User: The target is DNA polymerase III subunit beta from Hyphomicrobiales.

Target sequence: MTTTSASLKPRSRAEVLDRLRSEADAVKALGVTSLYLFGSALRDEIGPASDVDVFVDYDPQGPFNAFDLVAAKRHLEEQLGVRVDLTTRRGLHPLIRAEVEKTALRVF

Starting minibinder: MSKRTKEFIEFLEEFVEDFKELLKEFEKGNKKALFRYYKKVGFLAYLDPDYPEFGPPYEDIKDIIESLKVFIKILKEIIEELKKQ

The two are predicted to dock like this:
Amino acid sequence: MTTTSASLKPRSRAEVLDRLRSEADAVKALGVTSLYLFGSALRDEIGPASDVDVFVDYDPQGPFNAFDLVAAKRHLEEQLGVRVDLTTRRGLHPLIRAEVEKTALRVF
Amino acid sequence: MSKRTKEFIEFLEEFVEDFKELLKEFEKGNKKALFRYYKKVGFLAYLDPDYPEFGPPYEDIKDIIESLKVFIKILKEIIEELKKQ
Repeated sequence: MTTTSASLKPRSRAEVLDRLRSEADAVKALGVTSLYLFGSALRDEIGPASDVDVFVDYDPQGPFNAFDLVAAKRHLEEQLGVRVDLTTRRGLHPLIRAEVEKTALRVF
Repeated sequence: MSKRTKEFIEFLEEFVEDFKELLKEFEKGNKKALFRYYKKVGFLAYLDPDYPEFGPPYEDIKDIIESLKVFIKILKEIIEELKKQ
């Protein structure tokens, strides 16, 4: 049953990173050019209830749109087995963007 | 309705619930909800090009509360329009 492994929740930062990296080709195929991990998953051990916070870049002159963003979110949630809060770099409010960018970990 | 549109509606419904929860936290005076708010509020310009790209740079809890009520109303209207298709 292949969905059993997809429902296993990551238990560490390293496991979150490994899973995100393994999905790089699929996420790039949707139009994402880079992906960053931030927030609680970066700082703390991942608990079963923890969301995974990521932000992405994309080519603003290309065809990437809100539907593609949602497709990337859904794909990652299916593969990680936890909720993924996915946003864009510009979707970070200016009051927190500099600090988030400074501390985020580039996944690809 | 397409699978792509259904997934987008579900995403918007999740966004509405997140904003409702933020509203409850701010009404209780919980300032720790500010980071959660700032993670999400700038994304509205991506969903609705008539909105400011980053939303208002409010730090006053009263202004944030009123903004959240407006955002919830607009998102619900978008959801209803998408469901009519």

Reply: All structures and binding changes discussed here are computed predictions, with no measurement to confirm them.

User: Round 1 makes the binder mutations D18N, K39E and E59Q. D18 forms a salt bridge with target R83, K39 bridges to target D53 and lies against F38, and E59 touches target L95. What happens?

Reply: The variant is a far poorer predicted binder, with no reliable placement on the target. Removing one salt bridge and turning another into likely repulsion could explain this, though no single mutation can be blamed.

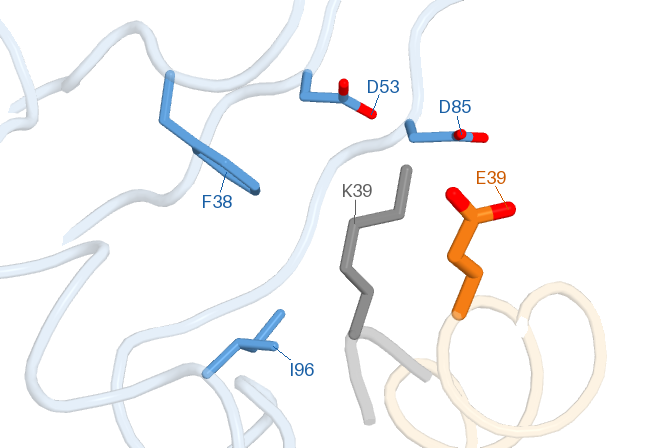
K39E near target F38, D53 and D85, with the old side chain gray, the new one orange and target residues blue. The close-ups each come from a single predicted structure, whose polar contacts are dashed; the text counts only contacts that most of the models share.

User: Round 2 tries D18L and L47E. D18 pairs with target R83, while L47 only grazes target A66.

Reply: Together they are predicted to be very harmful, and the binding position is again uncertain. Leucine cannot keep the salt bridge, and glutamate may bring charge into a nonpolar spot.

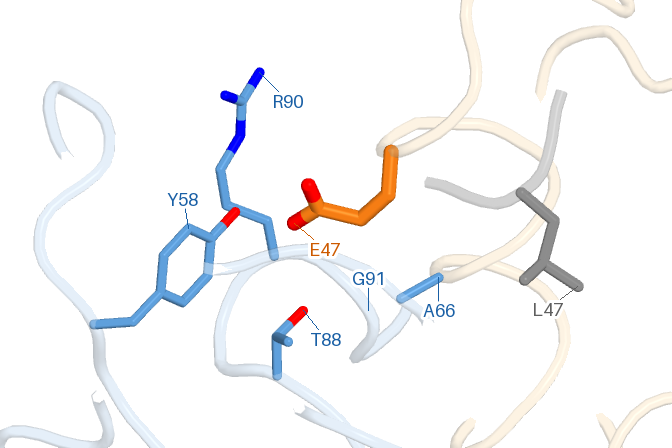
L47E, overlaid on the earlier design's pose, near target Y58, A66 and T88.

User: What about E7D in round 3? E7, on the binder's first helix, brushes target V70 and R74.

Reply: It is predicted to be harmless but no help, so the starting design stays. D7 brushes the same residues, suggesting that the acid's length matters little here.

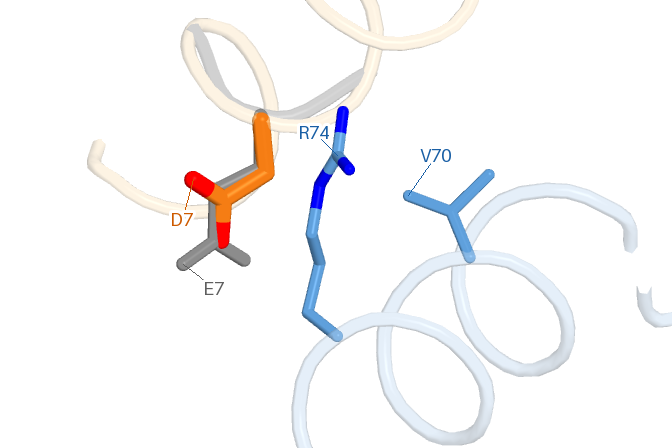
E7D beside target V70 and R74.

User: Round 4 is Y46W, on the second helix. Y46 rests against target Y58, N65 and A66 and hydrogen-bonds to the N65 backbone.

Reply: This gives a better predicted binder, which becomes the working design. W46 hydrogen-bonds to target Y58 and packs against Y58, F64, A66, L69 and T88. The larger ring probably fills this largely nonpolar pocket more completely. Elsewhere, binder P57 gains contact with target L95, while binder Y38 loses a backbone hydrogen bond to target H93.

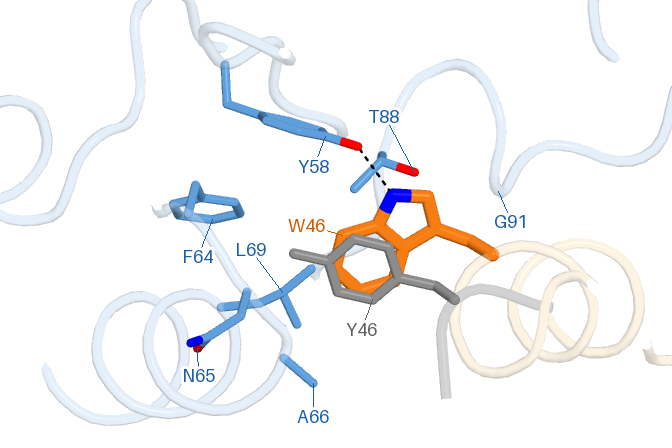
Y46W among target Y58, F64, A66, L69 and T88.

User: Round 5 combines Y38Q, K39R and W46Y. Binder Y38 lies on target H93, L95 and I96, K39 meets target F38 and D53, and W46 occupies its pocket.

Reply: The result is a much poorer predicted binder. Q38 loses target L95, R39 keeps the D53 bridge but leaves target F38, and Y46 gives up F64 and L69. Binder F35 also lets go of target I96 and V100. Reduced nonpolar packing is the likely cost.

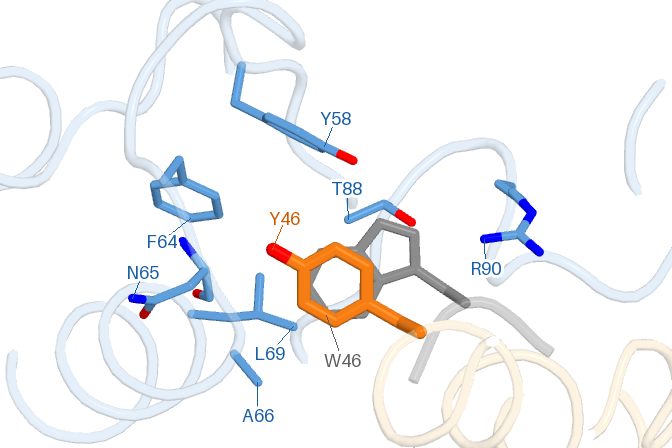
W46Y near target Y58, N65, A66 and T88.

User: Round 6 pairs F11L with G55A. F11 sits against target V70 and K73, and G55, in a binder loop, has no lasting contact.

Reply: The pair is predicted to be neutral and is not kept. L11 holds both contacts, and the A55 backbone hydrogen-bonds to target H93. Binder W46 gains target R90 and G91 while binder F8 loses target A66 and V70, so gains and losses may cancel.

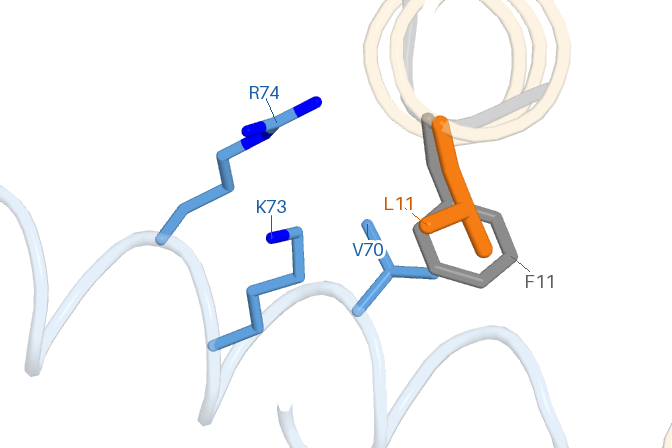
F11L beside target V70, K73 and R74.

User: Round 7 takes F11L with L22I and P56E. F11 again starts on target V70 and K73; neither L22 nor P56 consistently touches the target.

Reply: These are predicted to be helpful, and all three enter the working design. L11 retains K73, I22 stays clear of the target, and the E56 backbone hydrogen-bonds to target H93. W46 again gains target R90 and G91, though it loses F64. Replacing proline frees a backbone NH and may let the loop settle, but the credit cannot be divided.

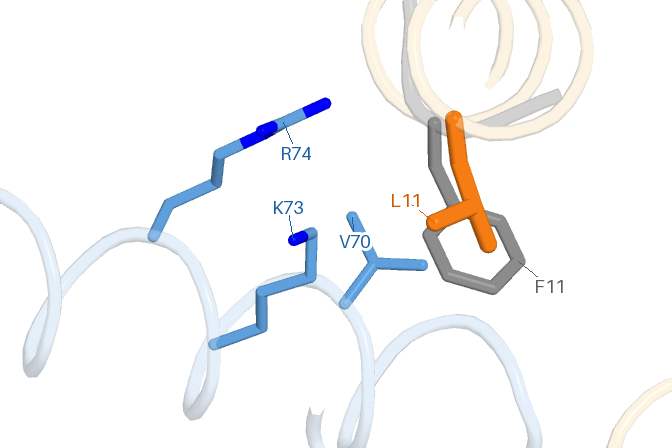
F11L with target V70, K73 and R74.

User: Round 8 changes only L47, which lightly touches target A66, to valine.

Reply: L47V is predicted to be very harmful. V47 makes no lasting target contact, but losing so faint a touch hardly explains the outcome. Valine suits helices less well than leucine and might disturb the binder beside W46.

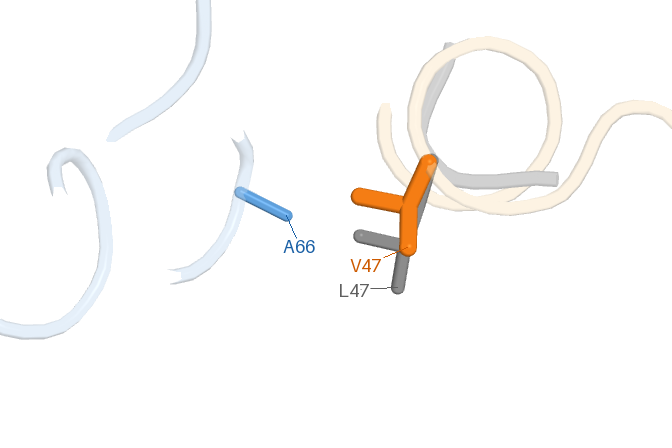
L47V near target A66.

User: Round 9 introduces V41F and F43Y. V41 skims target H93; F43 packs against target L69 and T87 and shares a backbone hydrogen bond with G91.

Reply: That makes a far poorer predicted binder. F41 presses on H93, while Y43 trades the old contacts for a hydrogen bond to the target L86 backbone. W46 also loses its hydrogen bond to target Y58. The extra bulk may shift the second helix.

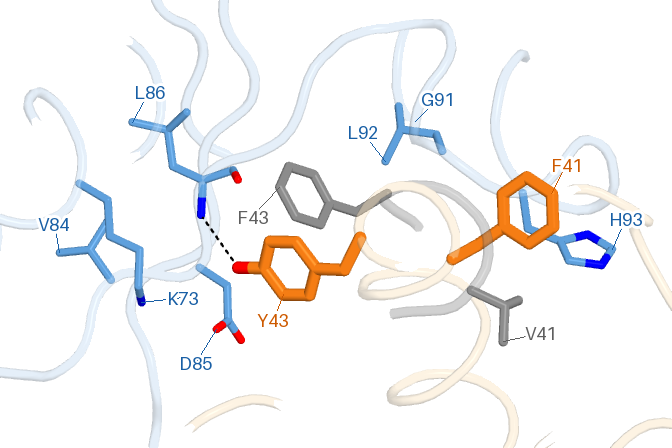
V41F and F43Y near target L86, G91 and H93.

User: In round 10, F43Y comes with E59A. F43 contacts target L69, T87 and G91, and E59 touches target L95.

Reply: The combination is predicted to be harmful. Y43 keeps those contacts and adds target L86, including the hydrogen bond, but A59 leaves L95 and binder E56 loses its bond to target H93. Either burying a hydroxyl or loosening the loop could be responsible.

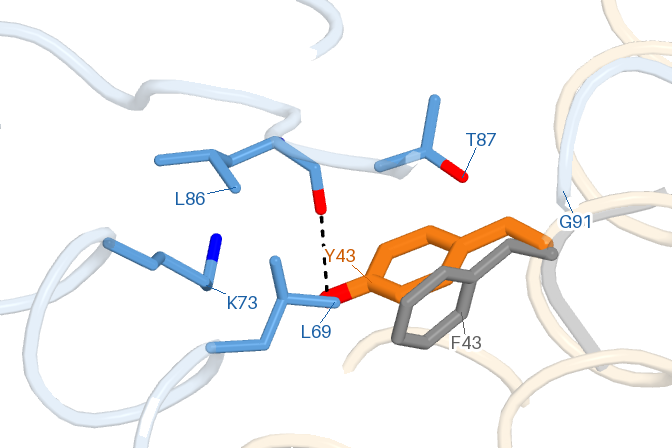
F43Y among target L69, L86, T87 and G91.

User: Round 11 is L11V. L11 currently leans on target K73.

Reply: Valine yields a poorer predicted binder, although it touches both V70 and K73, and binder F8 regains target A66 and V70. The contacts do not account for this; valine's weaker helix preference might.

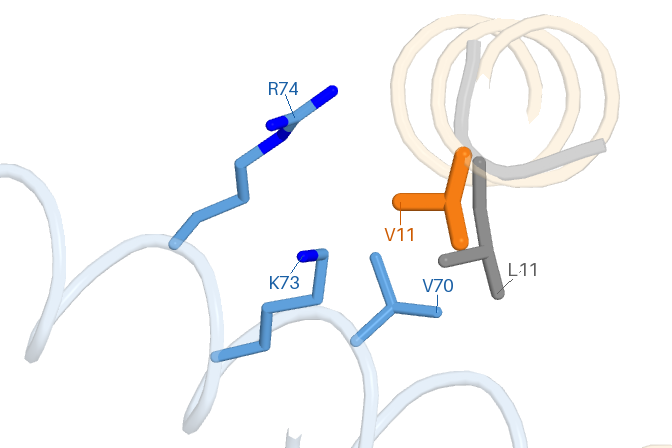
L11V beside target V70 and K73.

User: Round 12 brings K39E, K40A and F54L. K39 bridges to target D53 and D85, K40 bridges to D85 near target R83, and F54 has no regular target contact.

Reply: They are predicted to be severely harmful, leaving no dependable model of the complex. The target's two aspartates probably need positive partners, and this variant removes both lysines and adds an acid.

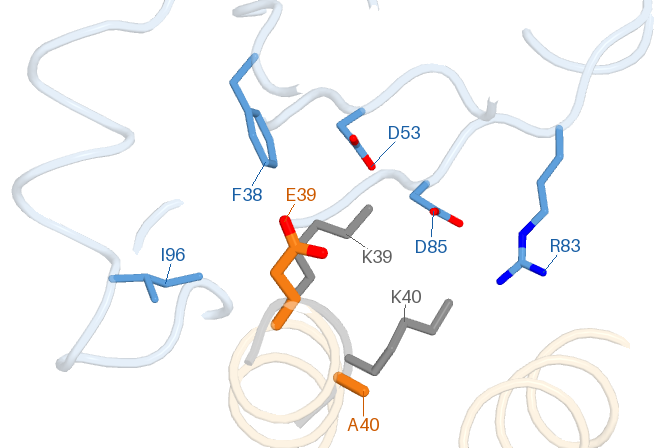
K39E and K40A near target D53, R83 and D85.

User: Round 13 tests L11Y and F35E. L11 touches target K73, and F35 nestles against target F38, I96 and V100.

Reply: This variant is a much poorer predicted binder. Y11 reaches V70 and K73, while E35 abandons the hydrophobic patch for a salt bridge with target R43. Binder K39 also loses its bridge to target D85. The new ion pair probably cannot replace the aromatic packing, though Y11 may contribute too.

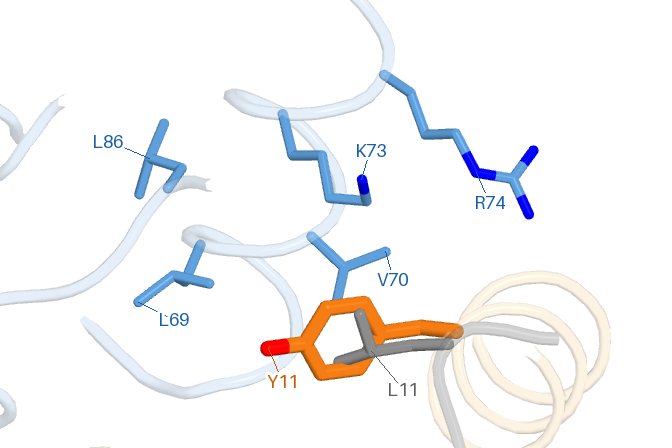
L11Y near target V70, K73 and R74.

User: Round 14 is E14R with G55A. E14 bridges to target K73 and R83, close to E77, and the G55 backbone now hydrogen-bonds to target H93.

Reply: The two are predicted to be harmful. A55 preserves the hydrogen bond, whereas R14 touches R83 and puts positive charge beside both former partners. Repulsion in place of attraction is the likelier cause.

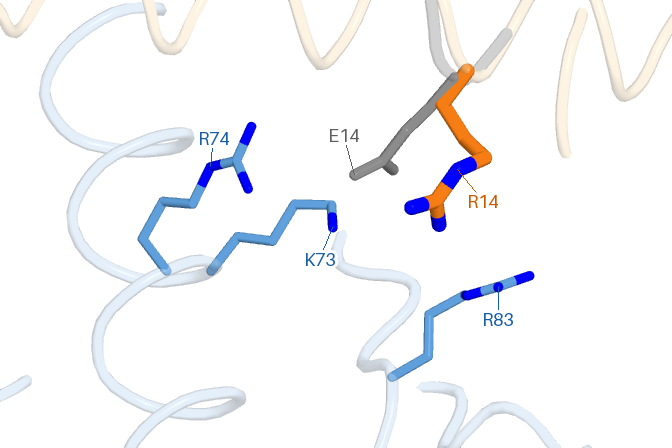
E14R facing target K73, R74 and R83.

User: Round 15 groups E7R, Y38Q and E59G. E7 grazes target V70 and R74, Y38 covers target H93, L95 and I96, and E59 also touches L95.

Reply: A far poorer predicted binder results. R7 remains peripheral, but neither Q38 nor G59 touches L95, and binder E56 loses its bond to H93. Uncovering this target loop plausibly explains much of the drop.

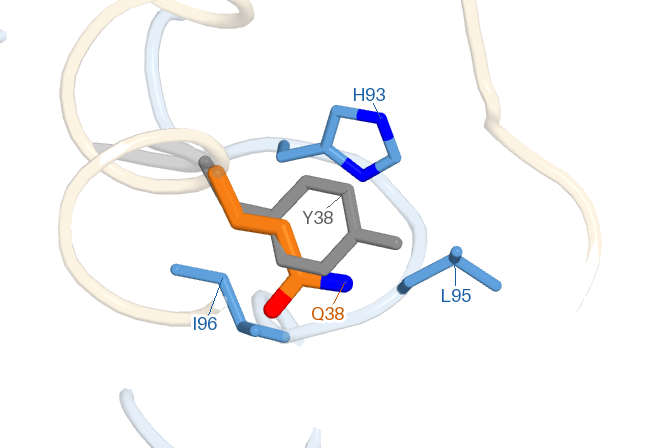
Y38Q against target H93, L95 and I96.

User: Round 16 joins T5M to E7D. T5 just reaches target F67, and E7 skims target V70 and R74.

Reply: The pair is predicted to be helpful, and both join the working design. M5 packs against F67, while D7 keeps the same faint contacts. Since E7D alone was neutral earlier, methionine's longer nonpolar side chain probably supplies the gain, despite binder R4 losing its salt bridge to target D68.

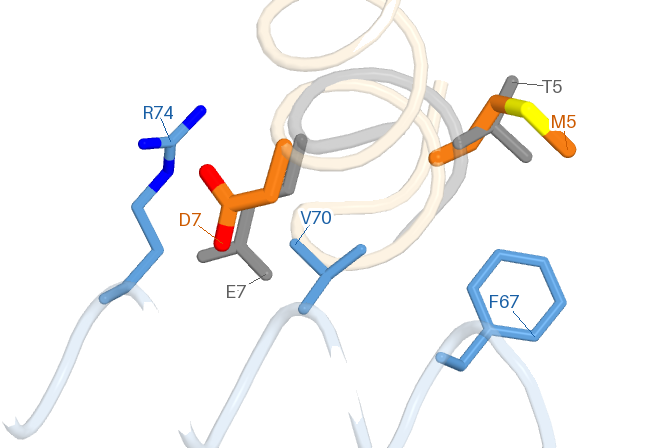
T5M and E7D near target F67, V70 and R74.

User: Round 17 makes K62E and I64K on the binder's third helix, where neither residue has a persistent target contact.

Reply: They are predicted to be harmless, without benefit, so the working design stands. Both new residues stay off the interface, which may explain the tolerance, although binder E56 and E59 lose their contacts with target H93 and L95.

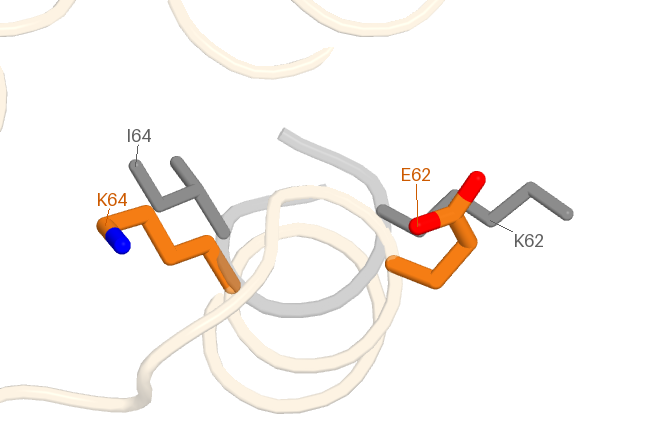
K62E and I64K, with no target residue near enough to show.

User: Which design is best overall, and what does this target want?

Reply: The round 16 design, carrying T5M, E7D, F11L, L22I, Y46W and P56E, is a far better predicted binder than the start.

Final sequence: MSKRMKDFIELLEEFVEDFKEILKEFEKGNKKALFRYYKKVGFLAWLDPDYPEFGEPYEDIKDIIESLKVFIKILKEIIEELKKQ

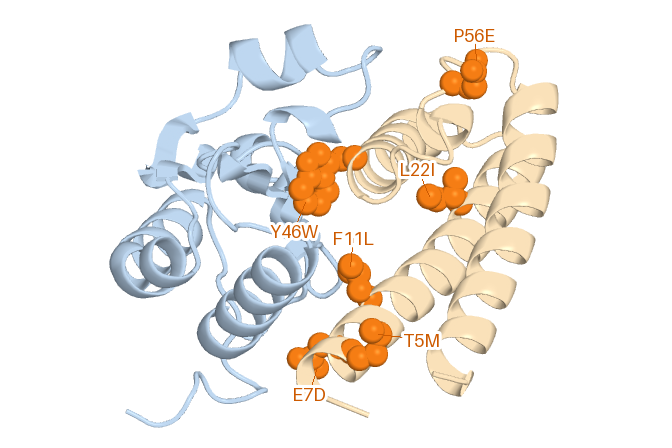
The final complex, with the target pale blue, the binder pale orange and the changed side chains as orange spheres.

The predictions favor tryptophan at binder position 46, against target Y58, L69 and T88, with leucine next door at 47. They also favor methionine at 5 on target F67, leucine over valine at 11, and a loop whose backbone reaches target H93.

Evidence from combined mutations supports keeping binder F35 on target F38, I96 and V100, binder Y38 and E59 on target L95, and binder F43 on target L69 and T87. Charges should stay complementary, with acids at binder 14 and 18 facing the target's K73 and R83 patch, and lysines at 39 and 40 facing its D53 and D85.

The predictions argue against reversing those charges, making the aromatic anchors polar, or putting valine at 11 or 47, even when the change adds a contact.